The target is a calmodulin-binding protein from Spongiactinospora, possibly just one domain of it.

Target: MRRIAGRAGAALAAVVLAGTLAPPAQAEVKAYFEFEYPPNAGKWVIKLVEPAKIQHARDLLSGATNADPHVKGWIVKVRAPHNDKWSWHYDPHSITFIARGSRSCDAPPAEVERRLAEVGDTFLPGRIWCPRRSRILREVR

Starting minibinder: QKETEEEKERKQKEYDYLKKQVKELKKKNEKLEEEEEKGNEGADEEIIKIYKKIDELYEKIHELDN

Every structure and outcome here is a computer prediction, not a measurement.

We begin by mutating the binder's second helix: I to T at position 48, Y to I at 51, D to V at 55 and E to L at 59. With these mutations, predicted affinity falls sharply. The original side chains meet the target's W74, P125, R127 and I128, among others. The variant cannot be placed reliably, so we can't single out a cause.

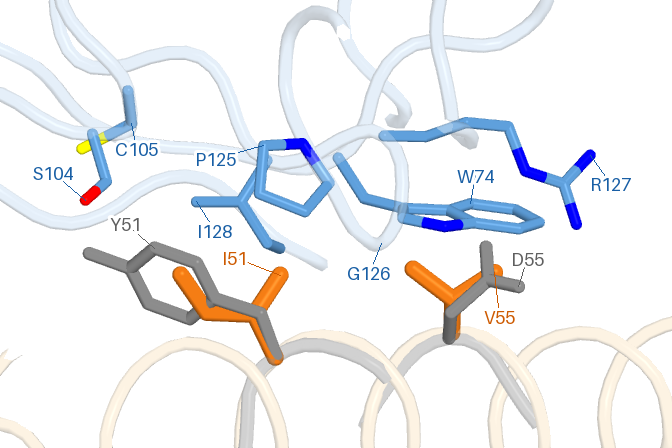
Y to I at 51 and D to V at 55, overlaid on the earlier pose near target W74 and I128, with old side chains gray, new ones orange and target residues blue. Here and below, any dashes link polar atoms that lie close in one sampled model; a bond that most other predictions lack is treated as absent in the text.

Next, E to I at position 36 and Y to F at 51. Relative to the running best, this is predicted to bind far worse. F51 keeps most of the tyrosine's packing, but isoleucine cannot replace E36's hydrogen bond to target S102.

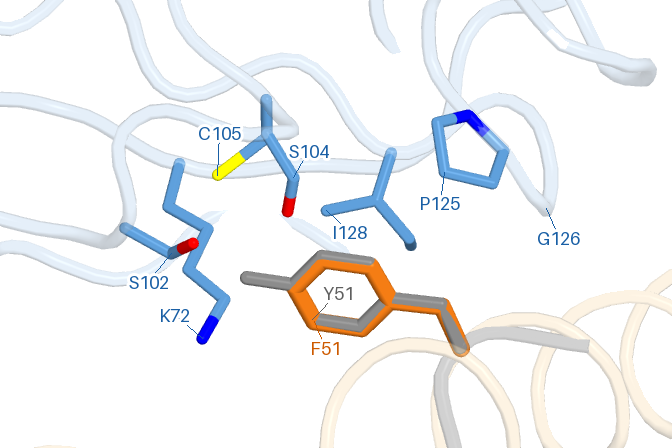
Y to F at 51, near target C105, P125 and I128.

Now take K to Y at position 26, I to V at 48, D to E at 55 and Y to H at 58. This variant is predicted to perform far below the running best. Positions 48 and 58 keep their partners, but 26 and 55 lose hydrogen bonds to the target's S94 backbone and W74. Binder E36 also lets go of target S102.

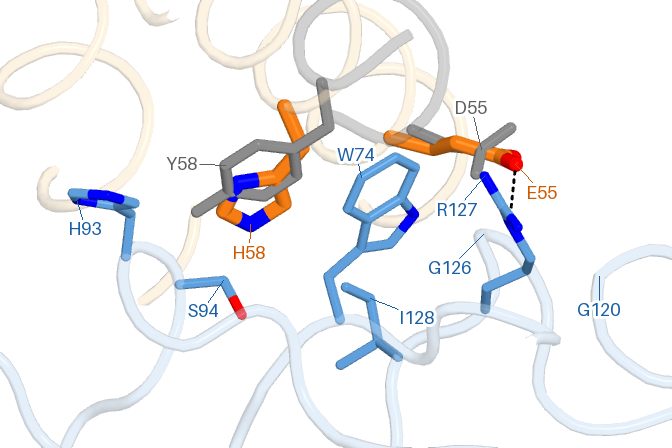
D to E at 55 and Y to H at 58, near target W74, S94 and R127.

What about E to F at position 33 with D to G at 55? According to the prediction, binding is much weaker. Salt bridges to the target's K72 and R127 vanish, and glycine has no side chain to hydrogen-bond with its W74. Binder E36 again loses its hydrogen bond.

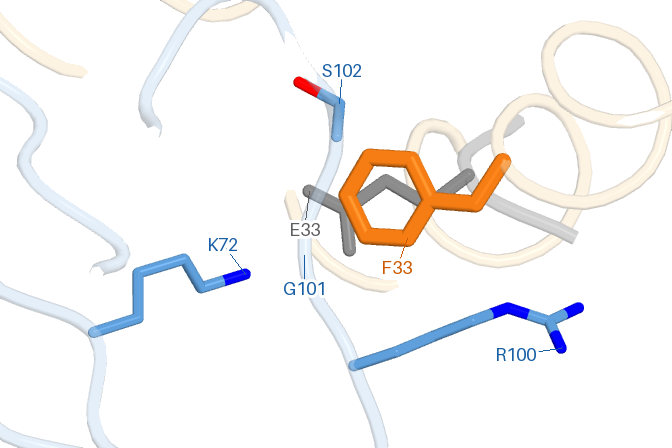
E to F at 33, near target K72 and S102.

With N to E at position 29 and D to E at 44, affinity is expected to increase. The old residues only graze the target, while the glutamates form salt bridges with its K72 and R103. Added charge at 29 and added reach at 44 plausibly suit these basic partners. We carry both forward.

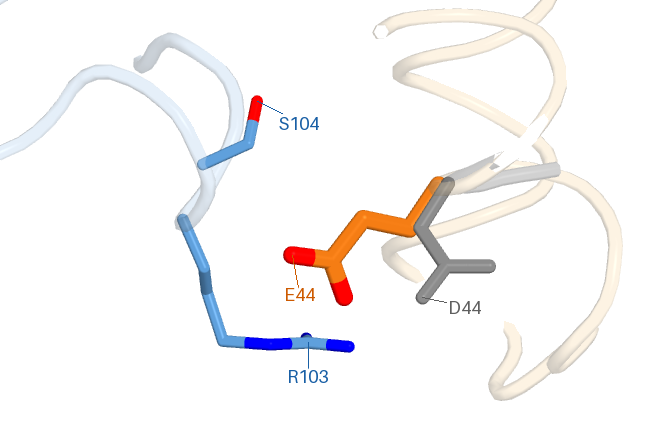
D to E at 44, near target R103 and S104.

The next step combines K to N at position 26, E to F at 33, I to L at 54 and Y to F at 58. Relative to the running best, it is predicted to bind better. N26 hydrogen-bonds to target K72, F33 trades a salt bridge for packing against target I98, G101 and S102, and L54 and F58 both settle against target I128. Better nonpolar packing may be the reason, though no mutation is tested alone. We keep all four.

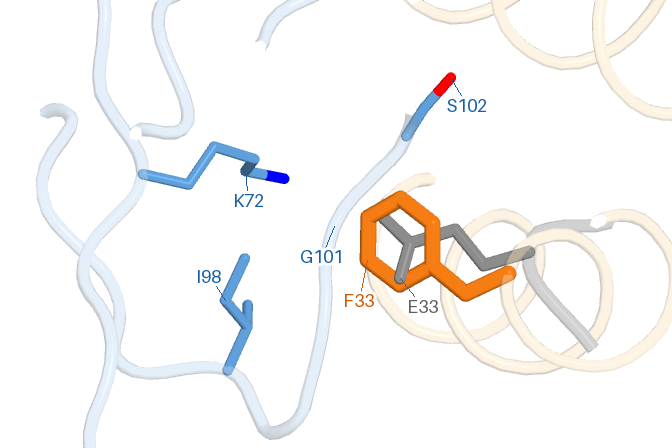
E to F at 33, near target I98, G101 and S102.

Then come F to S at position 33 and E to Q at 37. This variant is expected to perform on par with the running best, which we retain. Serine gives up most of the ring's packing, and 37 swaps a salt bridge with target R132 for a hydrogen bond to target R100. The ring appears dispensable here.

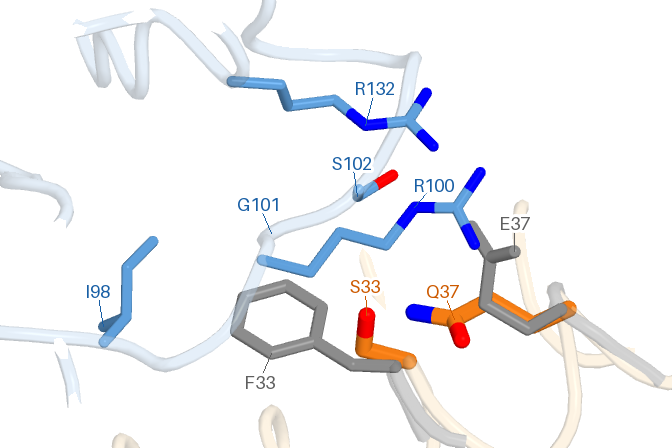
F to S at 33 and E to Q at 37, near target R100, S102 and R132.

Consider K to R at position 19 and F to D at 58. The prediction is far weaker binding. K19 had paired with target E50, and F58 had rested against target W74, S94 and I128. No trustworthy pose emerges, but burying a charge in that largely nonpolar patch could be costly.

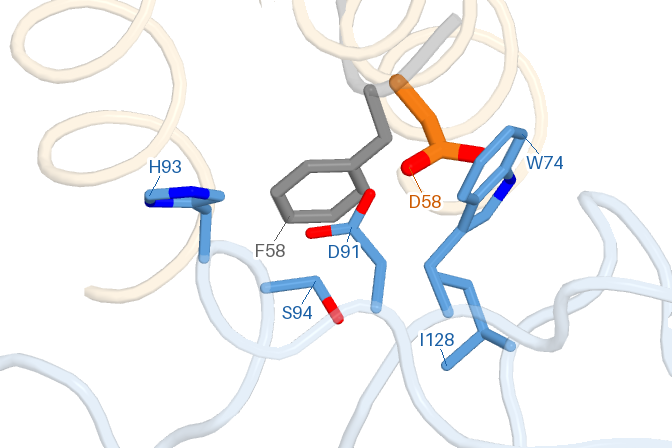
F to D at 58, overlaid on the earlier pose near target W74, S94 and I128.

If we make K to E at position 19 and D to L at 55, computed affinity drops steeply. The reversed charge ends the pairing with target E50, and binder Y15 and I61 leave target H93. Leucine still touches the target's W74 and R127, but without aspartate's hydrogen bond or salt bridge.

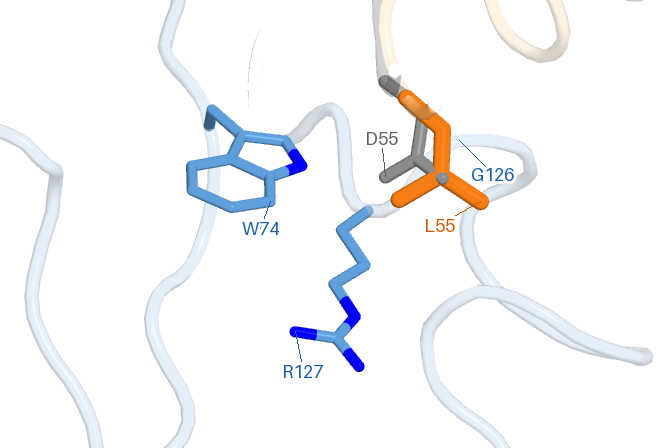
D to L at 55, near target W74, G126 and R127.

Now F to D at position 58 with E to Y at 59. Compared with the running best, this is expected to bind far worse. It removes a ring that lies against target W74 and the charge that pairs with target R127. Again there is no reliable pose, and the shared aspartate is a suspect.

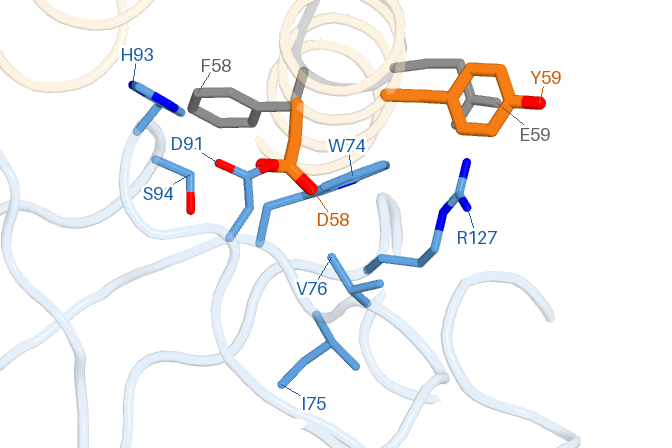
F to D at 58 and E to Y at 59, overlaid on the earlier pose near target W74 and R127.

We turn to F to Y at position 33 and E to M at 59. Predicted performance matches the running best, so neither is kept. Tyrosine stays on target G101 and S102, while methionine replaces the salt bridge to target R127 with packing. The charge at 59 seems optional.

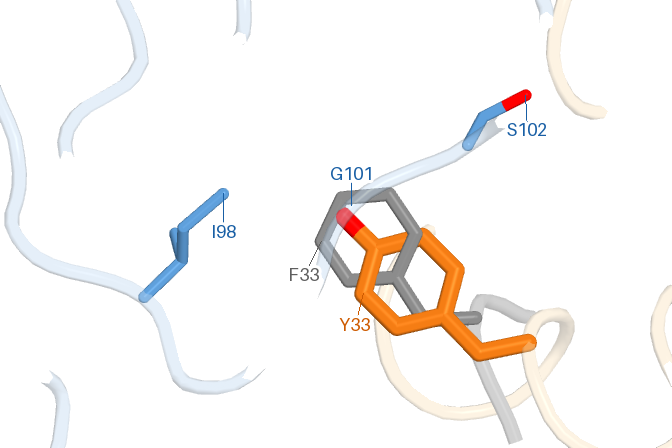
F to Y at 33, near target G101 and S102.

Next is Y to H at position 51 and F to M at 58. According to the prediction, binding is about the same, and the running best stays. Histidine preserves contact with target C105 and I128, and methionine with target W74 and S94. So 58 need not be aromatic.

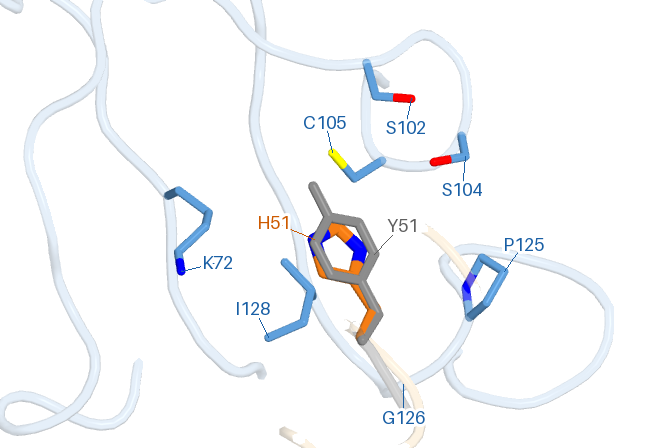
Y to H at 51, near target C105 and I128.

With Y to L at position 51 and D to M at 55, modelled affinity stays put, so we keep neither. Leucine packs against target P125 and I128. Methionine lies along target W74, G126 and R127, while both salt bridges to that arginine disappear. The contacts don't explain why this is tolerated when the variant with leucine at 55 fares so poorly.

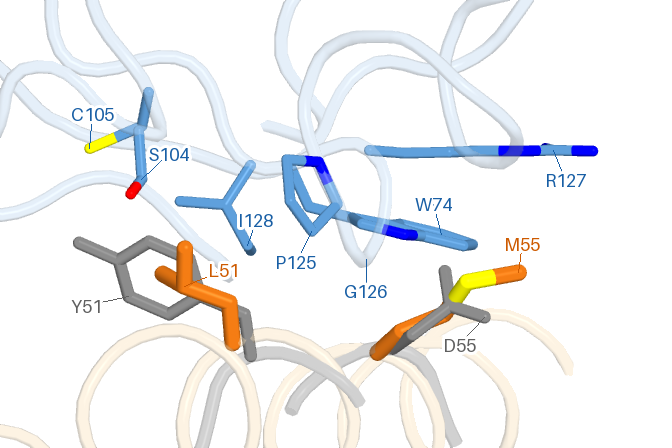
Y to L at 51 and D to M at 55, near target W74, R127 and I128.

Take E to Y at position 29, F to L at 33, I to L at 48 and Y to W at 51. Relative to the running best, this is predicted to bind far worse. Y29 and W51 gain contacts, including hydrogen bonds to target S102 and S104 respectively. But the salt bridge from 29 to target K72 goes, and binder E36 loses target S102. The bulkier rings may displace useful interactions.

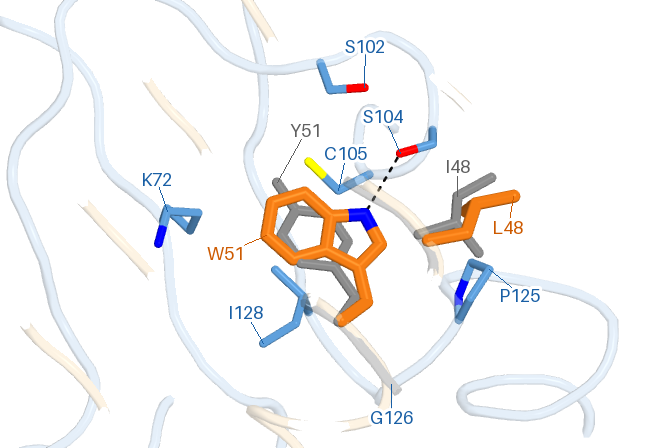
Y to W at 51 and I to L at 48, near target S104, P125 and I128.

Now Y to Q at position 51 and D to T at 65. This variant is predicted to outperform the running best. Glutamine leaves target C105 but keeps I128 and hydrogen-bonds to S104, perhaps supplying that bond without tryptophan's bulk. Threonine touches target H93, as aspartate did. Credit can't be divided, and both go forward.

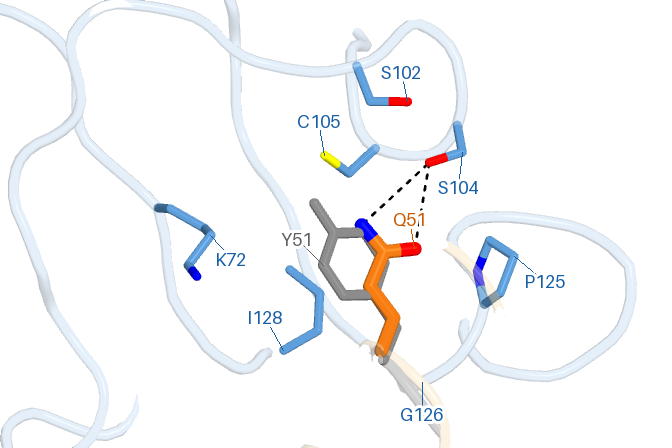
Y to Q at 51, near target S104 and I128.

Then E to P at position 29 and L to F at 54. The prediction is weaker binding, so we keep neither. Phenylalanine still meets target I128, but proline forfeits the salt bridge to target K72 and may distort the first helix. Binder E44 also loses target R103.

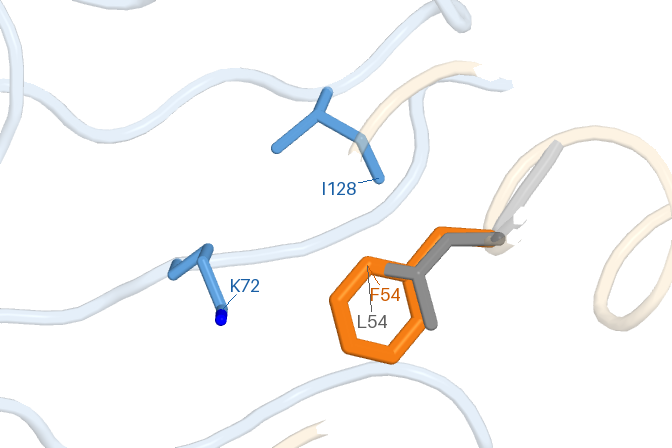
L to F at 54, near target K72 and I128.

The best design overall carries N26, E29, F33, E44, Q51, L54, F58 and T65, and is predicted to bind far better than the start.

Final design: QKETEEEKERKQKEYDYLKKQVKELNKKEEKLFEEEEKGNEGAEEEIIKIQKKLDELFEKIHELTN

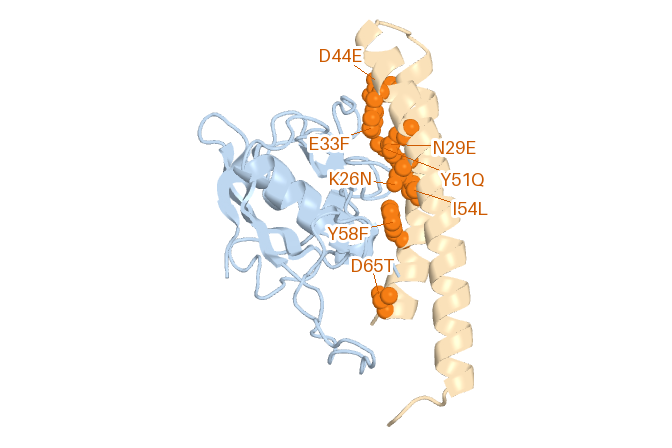
The final complex, with the target pale blue, the binder pale orange and the mutated side chains as orange spheres.

So what does this target want? Remembering that mutations always came in groups, the predictions favor glutamates at binder positions 29 and 44, facing the target's K72 and R103. They favor E36 hydrogen-bonded to target S102, since every modelled pose that loses that bond fares much worse. They also favor nonpolar side chains at 54 and 58 against the target's patch around I128 and W74, a modest polar residue at 51 reaching its S104, and lysine at 19 near its E50.

At binder position 55, aspartate serves target W74 and R127, and methionine is the only replacement seen without a predicted loss. Positions 33 and 59 are more forgiving. The predictions argue against aspartate at 58, glutamate at 19, proline at 29, and combining bulky rings at 29 and 51.